Interviewer: The target is the molybdopterin synthase sulfur carrier subunit from Actinomycetota: MIDVRLYAHLSSASNRGPAEFQVEACPGLTVRDVATQAGIAPEAVYIVMINNDRADLDAALADGDRLGLFPAVSGG

The starting minibinder is: SEEEQMALTIQLLRLLMQIEAATTKREIRRLKRQIERTSRKLRAVLAELPHAPGRGHALMVLRLNREGIAAAEQ

Predicted structure:
């Protein structure tokens, strides 16, 4: 399982209820896939963090990963 | 500099994820000190760059870290 945390208004924009949820790890799963499955447009994500390191939308996810998604701030 | 602003912002996001995962009071206290120190540096940089792009995001990250400390200390 991959632990996902949506920060700030990304939690409101998603099709998931809670700001924290888990997804099943599978071969080839990317951050972009997870965001898309949660109903979050990739362009709404400004910063991706995996296991305390900055990553990007094309980064692969593995079982046991902690994923944090941080939004763009409008006007900026 | 704008590079320093971004670097401090990323450091705070790293610390936020760490304090949310922390399980001991000792670890929480250590992370709180690091967050407070890094937050002071970011606020100083923001004061030097009042019109830099990304200011709103940096202010949001400062708020998220303050909330993260409070949650961890509950």
């Amino acid at each position: 399982m991959i632990d996902v945390r949506l920060y700030a208004h990304l939690s409101s924009a998603s099709n998931r209820g809670p700001a924290e949820f888990q997804v099943e790890a599978c071969p080839g799963l990317t951050v972009r896939d997870v965001a898309t499955q949660a109903g979050i447009a990739p362009e709404a994500v400004y910063i991706v963090m995996i296991n305390n390191d900055r990553a990007d939308l094309d980064a692969a996810l593995a079982d046991g990963d902690r994923l944090g998604l941080f939004p763009a701030v409008s006007g900026g | 500099s704008e590079e320093e602003q971004m670097a401090l912002t990323i450091q705070l996001l790293r610390l936020l994820m760490q304090i949310e995962a922390a399980t001991t009071k000792r670890e929480i206290r250590r992370l709180k000190r690091q967050i407070e120190r890094t937050s002071r540096k970011l606020r100083a940089v923001l004061a030097e760059l009042p019109h830099a792009p990304g200011r709103g995001h940096a202010l949001m990250v400062l708020r998220l870290n303050r909330e993260g400390i409070a949650a961890a200390e509950q």

Every structure and binding effect discussed here is computed, not measured.

What happens when the binder's alanine 52 goes to serine and leucine 59 to lysine?

Designer: Neither Ala52, in a loop, nor Leu59, on helix 3, keeps contact with the target. Predicted affinity is essentially unchanged. The replacements also stay out of the interface, and the starting design remains the parent sequence.

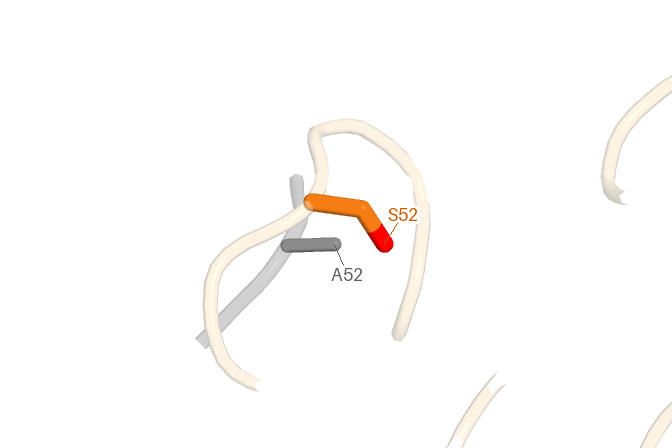
Binder alanine 52 to serine, old side chain gray and new orange, with no target residue (blue in other close-ups) near enough to draw. Only one of the repeated predictions is pictured each time, with dashes for its possible hydrogen bonds; a bond that most other predictions lack is treated as absent in the text.

Interviewer: What about isoleucine 10 to threonine with methionine 17 to phenylalanine?

Designer: On helix 1, Ile10 rests against target Ile47 and Arg54, while Met17 meets target Met49, Arg66 and Gly68. The calculation disfavors this mutant. It has no reliable bound structure, so lost hydrophobic contact and crowding are only possible explanations.

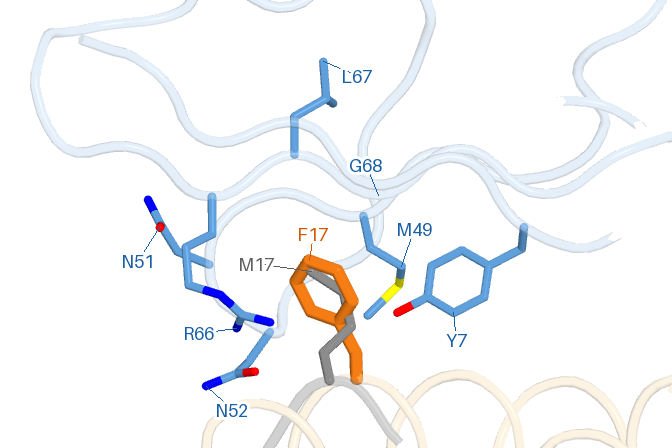
Binder methionine 17 to phenylalanine, near target Tyr7, Met49, Arg66 and Gly68.

Interviewer: And threonine 24 to serine, alanine 52 to serine, glycine 68 to alanine and alanine 71 to lysine?

Designer: The first two lie in loops and the others on helix 3, all without lasting target contact. The calculation is indifferent. The new residues make none either, although binder Leu16 now reaches target Phe70. These mutations are not kept.

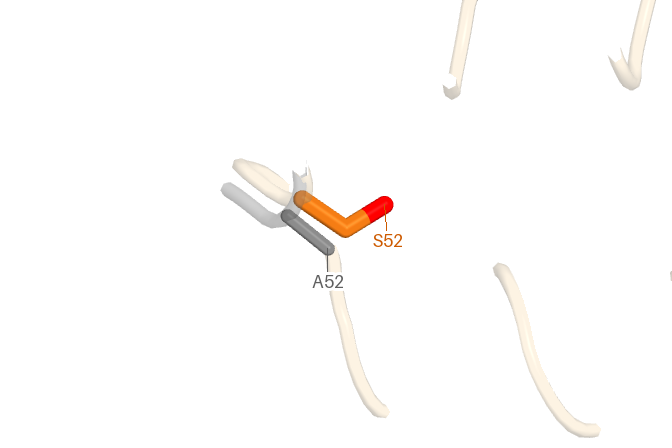
Binder alanine 52 to serine, with no target residue close enough to show.

Interviewer: Suppose we change leucine 16 to valine and glutamate 20 to lysine?

Designer: Both touch target Tyr7 from helix 1. Glu20 also hydrogen-bonds to it and forms a salt bridge with target Arg5. The pair is expected to reduce affinity. The binder's placement becomes uncertain, but lysine may repel that arginine, and valine has less reach.

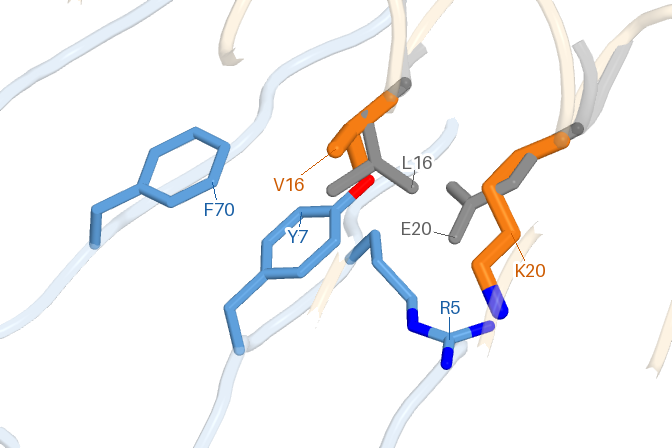
Binder glutamate 20 to lysine and leucine 16 to valine, beside target Arg5, Tyr7 and Phe70.

Interviewer: How about leucine 13 to isoleucine, arginine 14 to glutamine, methionine 17 to serine and glutamate 20 to glycine?

Designer: Along helix 1, Leu13 covers target Ile47, Met49 and Phe70, and Arg14 hydrogen-bonds to the backbone of target Asn52. Met17 and Glu20 hold the contacts already described. This mutant is strongly disfavored by the calculation. No dependable arrangement emerges; plausibly, serine and glycine strip away both packing and the salt bridge.

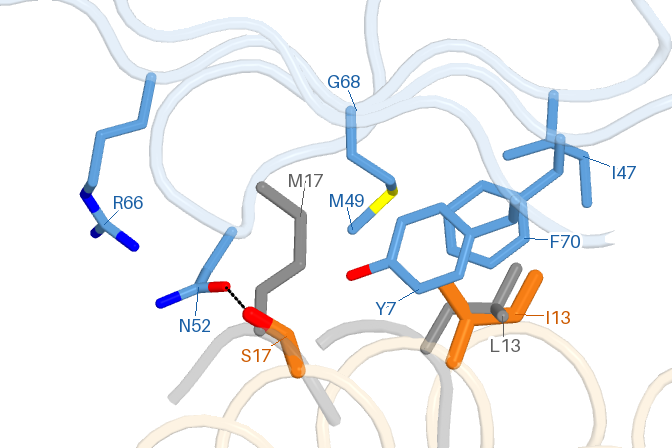
Binder methionine 17 to serine and leucine 13 to isoleucine, near target Ile47, Met49, Arg66 and Phe70.

Interviewer: What do isoleucine 10 to asparagine and leucine 64 to arginine do?

Designer: Ile10 contacts target Ile47 and Arg54, and Leu64, on helix 3, lies against target Tyr7 and Phe70. The mutations are expected to reduce affinity sharply. The complex cannot be modelled with confidence, but burying polar or charged groups against nonpolar surface is probably costly.

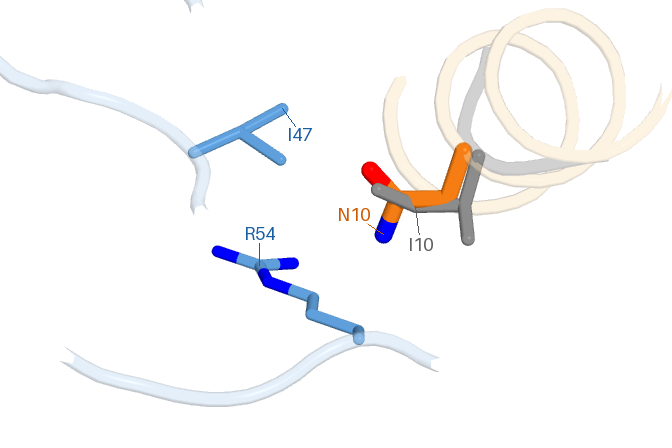
Binder isoleucine 10 to asparagine, beside target Ile47 and Arg54.

Interviewer: And arginine 14 to leucine with methionine 17 to glutamate?

Designer: Arg14 bonds to target Asn52, and Met17 leans on target Met49. The calculation heavily disfavors the pair. The new geometry is unclear, though leucine's side chain cannot hydrogen-bond, and glutamate may be too polar for this patch.

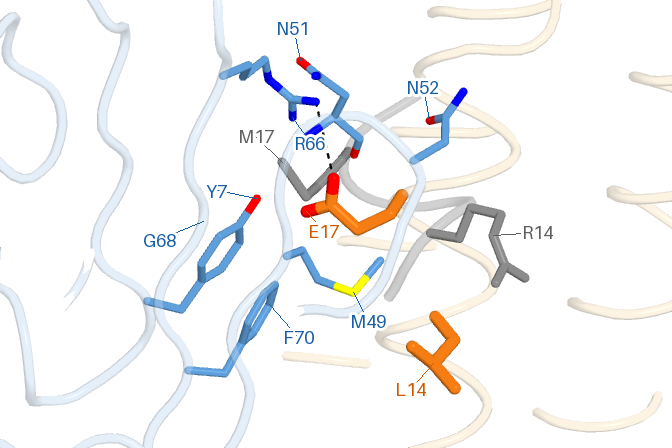
Binder methionine 17 to glutamate and arginine 14 to leucine, near target Met49, Asn52 and Arg66.

Interviewer: What about methionine 6 to phenylalanine with leucine 13 to isoleucine?

Designer: Met6, on helix 1, only grazes target Tyr46 and Arg54, while Leu13 covers target Ile47, Met49 and Phe70. This mutant is favored by the calculation and becomes the parent sequence. Phe6 settles against target Ile47 and Arg54, and Ile13 keeps leucine's partners. Binder Leu16 gains target Phe70, while binder Ile10 loses target Arg54. The ring may offer a broader, firmer packing surface than methionine, but neither mutation is tested alone.

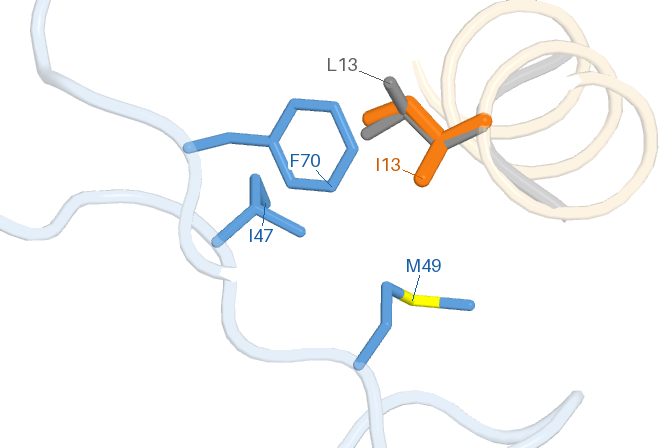
Binder leucine 13 to isoleucine, with target Ile47, Met49 and Phe70.

Interviewer: From there, what of arginine 14 to lysine, methionine 17 to phenylalanine, threonine 24 to serine and leucine 64 to isoleucine?

Designer: Arg14 bonds to target Asn52, Met17 touches target Met49 and Gly68, and Leu64 spans target Tyr7 and Phe70. Thr24 has no steady partner. The set is expected to reduce affinity greatly. Phe17 adds contact with target Tyr7, Arg66 and Leu67, but Lys14 trades the hydrogen bond for packing against target Met49, and Ile64 loses target Phe70. Those losses may outweigh the gains, or the ring may fit poorly.

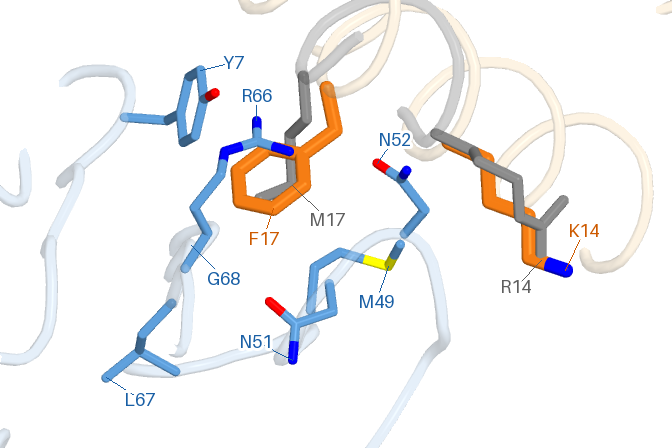
Binder methionine 17 to phenylalanine and arginine 14 to lysine, near target Tyr7, Met49, Asn52 and Arg66.

Interviewer: How about lysine 32 to alanine, alanine 52 to serine, glycine 54 to isoleucine and histidine 57 to phenylalanine?

Designer: Lys32, on helix 2, and the loop residues Ala52 and Gly54 lack stable target contacts. His57, on helix 3, touches target Tyr46 and Val73. The mutant is expected to enhance affinity greatly, and all four mutations enter the parent sequence. Phe57 keeps histidine's partners and adds target Ile47 and Phe70. Ile54 brushes target Tyr46, Ala32 and Ser52 stay clear, and binder Ile13 loses target Ile47. A nonpolar ring probably suits this hydrophobic patch better, though its share cannot be separated out.

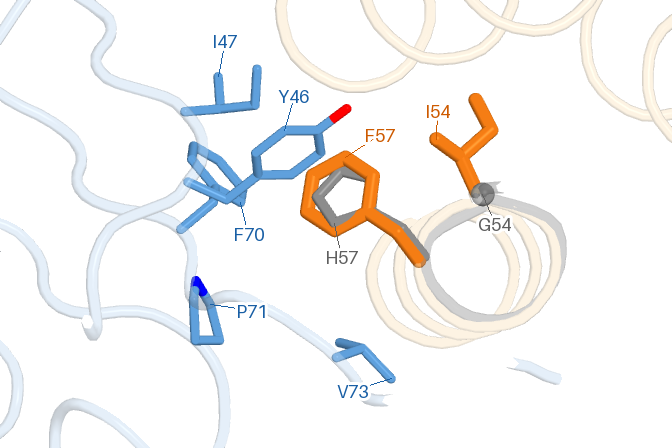
Binder histidine 57 to phenylalanine and glycine 54 to isoleucine, near target Tyr46, Ile47, Phe70 and Val73.

Interviewer: And leucine 16 to alanine, glutamine 18 to glutamate, alanine 21 to glycine and proline 53 to alanine?

Designer: Leu16 sits against target Tyr7 and Phe70; the others just skim target Asn52, Arg66 and Gly75, respectively. The calculation strongly disfavors this combination. Glu18 makes closer contact with target Asn52, but Ala16 reaches neither ring. That gap may be responsible, and glycine could also loosen helix 1.

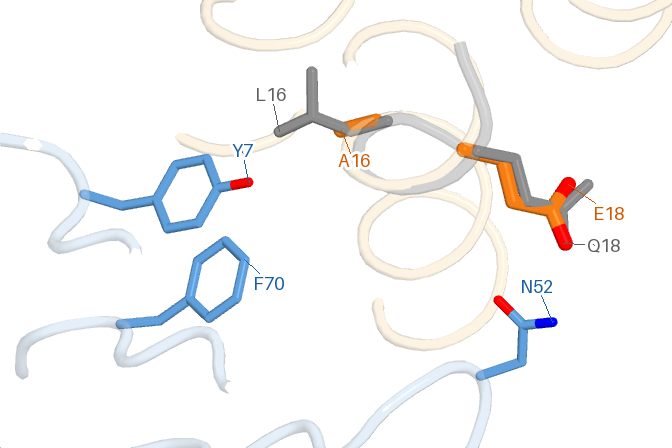
Binder leucine 16 to alanine and glutamine 18 to glutamate, with target Tyr7, Asn52 and Phe70.

Interviewer: What follows from isoleucine 13 to phenylalanine, glutamine 18 to asparagine, proline 53 to threonine and phenylalanine 57 to valine?

Designer: Ile13 meets target Met49 and Phe70, Phe57 covers its hydrophobic patch, and Gln18 and Pro53 are peripheral. A large reduction in affinity is expected. Phe13 adds target Ile47, Asn18 hydrogen-bonds to target Asn52, and Thr53 has no steady contact. Val57 loses target Ile47 and Phe70, suggesting it is too small there.

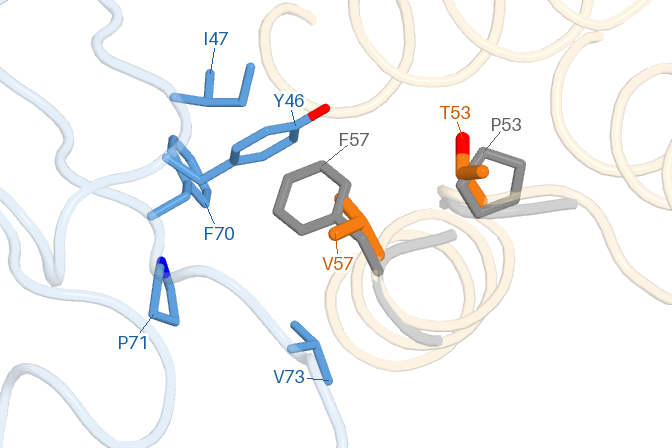
Binder phenylalanine 57 to valine and proline 53 to threonine, near target Tyr46, Ile47, Phe70 and Val73.

Interviewer: Suppose we change isoleucine 10 to leucine, isoleucine 13 to threonine, isoleucine 54 to alanine and leucine 64 to serine?

Designer: Between them, these side chains cover target Ile47, Met49, Phe70 and Tyr7 and graze target Tyr46. The mutant is heavily disfavored by the calculation. Leu10 adds target Arg54, but Thr13 loses target Met49, and Ala54 and Ser64 fall out of contact. Thinner hydrophobic coverage is the likely cost.

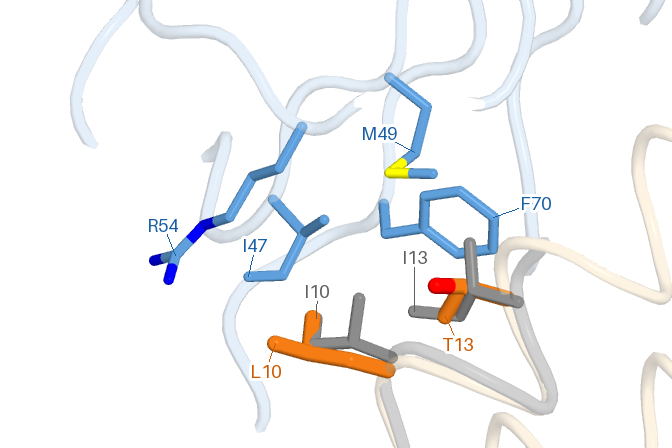
Binder isoleucine 13 to threonine and isoleucine 10 to leucine, with target Ile47, Met49, Arg54 and Phe70.

Interviewer: What about glutamine 11 to glutamate, isoleucine 13 to alanine, leucine 59 to lysine and methionine 60 to leucine?

Designer: Ile13 touches target Met49 and Phe70, and Met60, on helix 3, lies against target Ala8, Pro71 and Val73. The other two are outside the interface. These mutations are expected to reduce affinity. Leu60 keeps methionine's partners, while Ala13 loses target Met49, perhaps leaving a gap that new contacts from binder Arg14 and Met17 cannot offset.

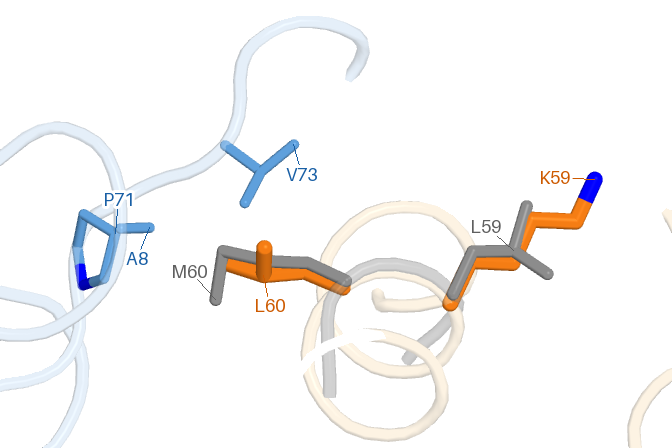
Binder methionine 60 to leucine and leucine 59 to lysine, with target Ala8, Pro71 and Val73.

Interviewer: And isoleucine 13 to alanine with arginine 26 to lysine, methionine 60 to glutamate and glycine 68 to alanine?

Designer: Only Ile13 and Met60 engage the target, as just described. The calculation disfavors this mutant by a wide margin. Ala13 again loses target Met49, Glu60 loses target Pro71, and binder Leu64 slips off target Phe70. A charge on nonpolar surface plausibly adds to the penalty.

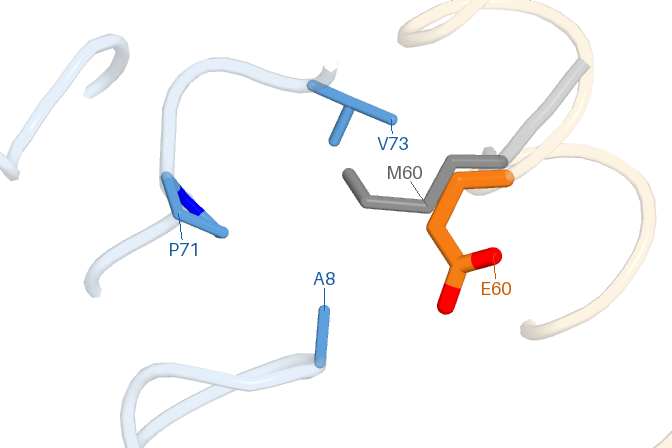
Binder methionine 60 to glutamate, beside target Ala8, Pro71 and Val73.

Interviewer: How do phenylalanine 6 to valine and glutamate 20 to arginine fare?

Designer: Phe6 rests on target Ile47 and Arg54, and Glu20 pairs with target Arg5 and Tyr7. Expected affinity is sharply reduced. Val6 falls short of the target, Arg20 puts positive charge beside target Arg5, and binder Met17 loses its backbone hydrogen bond to target Arg66. Repulsion and lost packing probably both contribute.

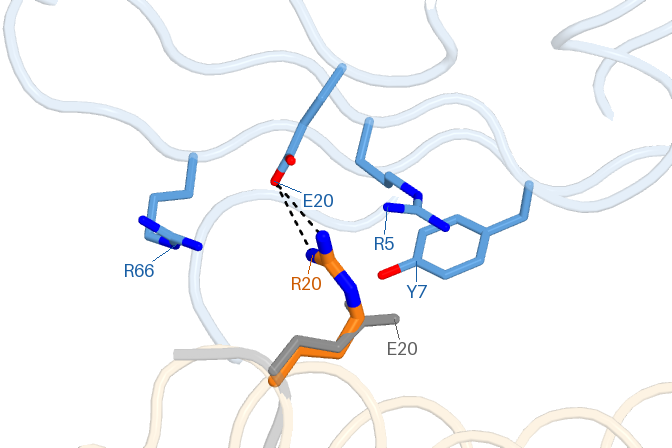
Binder glutamate 20 to arginine, with the target's Arg5, Tyr7, Arg66 and its own Glu20.

Interviewer: What about isoleucine 10 to tyrosine with methionine 60 to leucine?

Designer: Ile10 touches target Ile47, and Met60 spans target Ala8, Pro71 and Val73. The pair is disfavored by the calculation. Tyr10 shifts to target Met49 and Arg54, hydrogen-bonding to the latter's backbone. Binder Phe6 loses that arginine and Leu60 loses target Val73, so the new bond may not repay the disturbed packing.

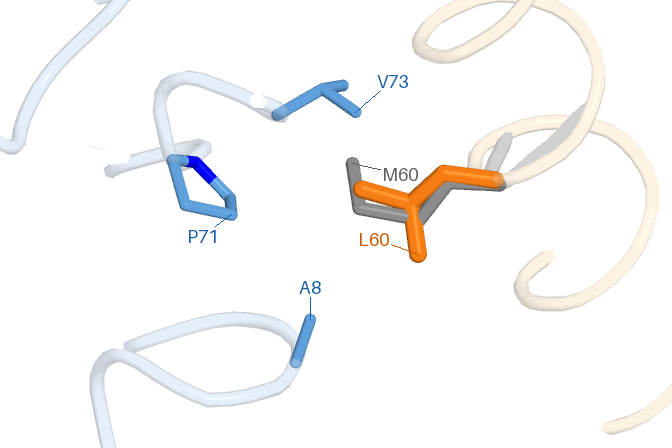
Binder methionine 60 to leucine, beside target Ala8, Pro71 and Val73.

Interviewer: And leucine 16 to phenylalanine with alanine 21 to glycine?

Designer: Leu16 bridges target Tyr7 and Phe70, while Ala21 skims target Arg66. This is expected to reduce affinity substantially. Phe16 keeps only the tyrosine, and Gly21 loses contact. Binder Glu20 and Met60 also lose packing against target Tyr7 and Ala8, respectively. The ring may be too bulky, or glycine may weaken the helix.

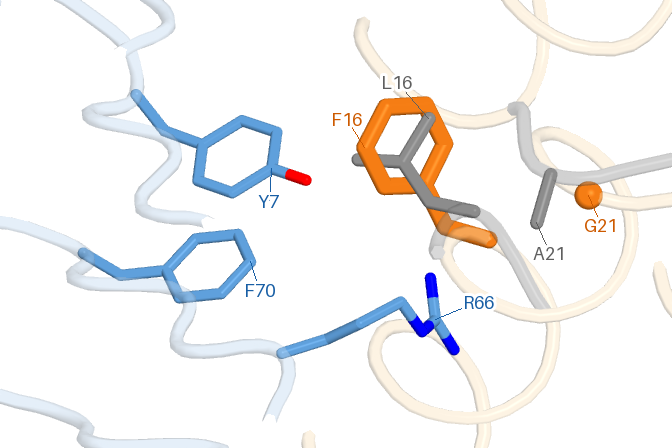
Binder leucine 16 to phenylalanine and alanine 21 to glycine, with target Tyr7, Arg66 and Phe70.

Interviewer: Which design comes out best overall?

Designer: It carries methionine 6 to phenylalanine, leucine 13 to isoleucine, lysine 32 to alanine, alanine 52 to serine, glycine 54 to isoleucine and histidine 57 to phenylalanine. The calculation strongly favors it over the start and models its interface confidently.

Its sequence is: SEEEQFALTIQLIRLLMQIEAATTKREIRRLARQIERTSRKLRAVLAELPHSPIRGFALMVLRLNREGIAAAEQ

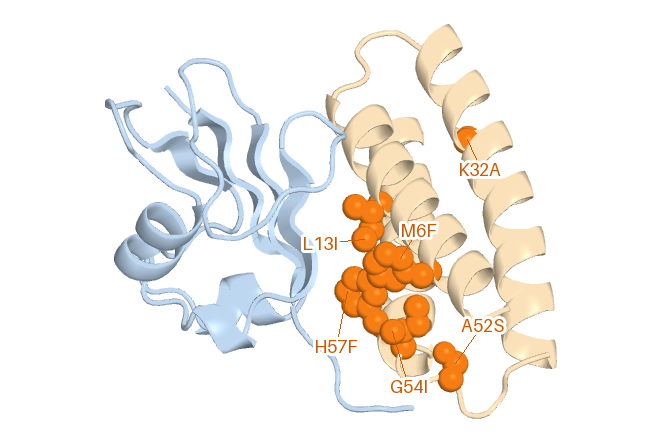
The whole final complex, target pale blue and binder pale orange, with side chains that differ from the start as orange spheres.

Interviewer: What does this target want from a binder?

Designer: The predictions favor hydrophobic coverage of its strands by helices 1 and 3, though grouped mutations make each position's role an inference. They favor aromatic rings at binder position 6, against target Ile47 and Arg54, and at 57, against target Tyr46, Ile47, Phe70 and Val73. Medium-sized nonpolar side chains complete the surface: binder Ile10, Ile13, Leu16, Met17, Met60 and Leu64. The preferred polar anchors are binder Glu20, for target Arg5 and Tyr7, and binder Arg14, for the backbone of target Asn52.

The predictions disfavor mutants that shrink the nonpolar residues, make them polar or charged, or put positive charge at binder position 20. Those with aromatic rings at binder positions 10, 13, 16 or 17 are also disfavored, even when they gain contacts.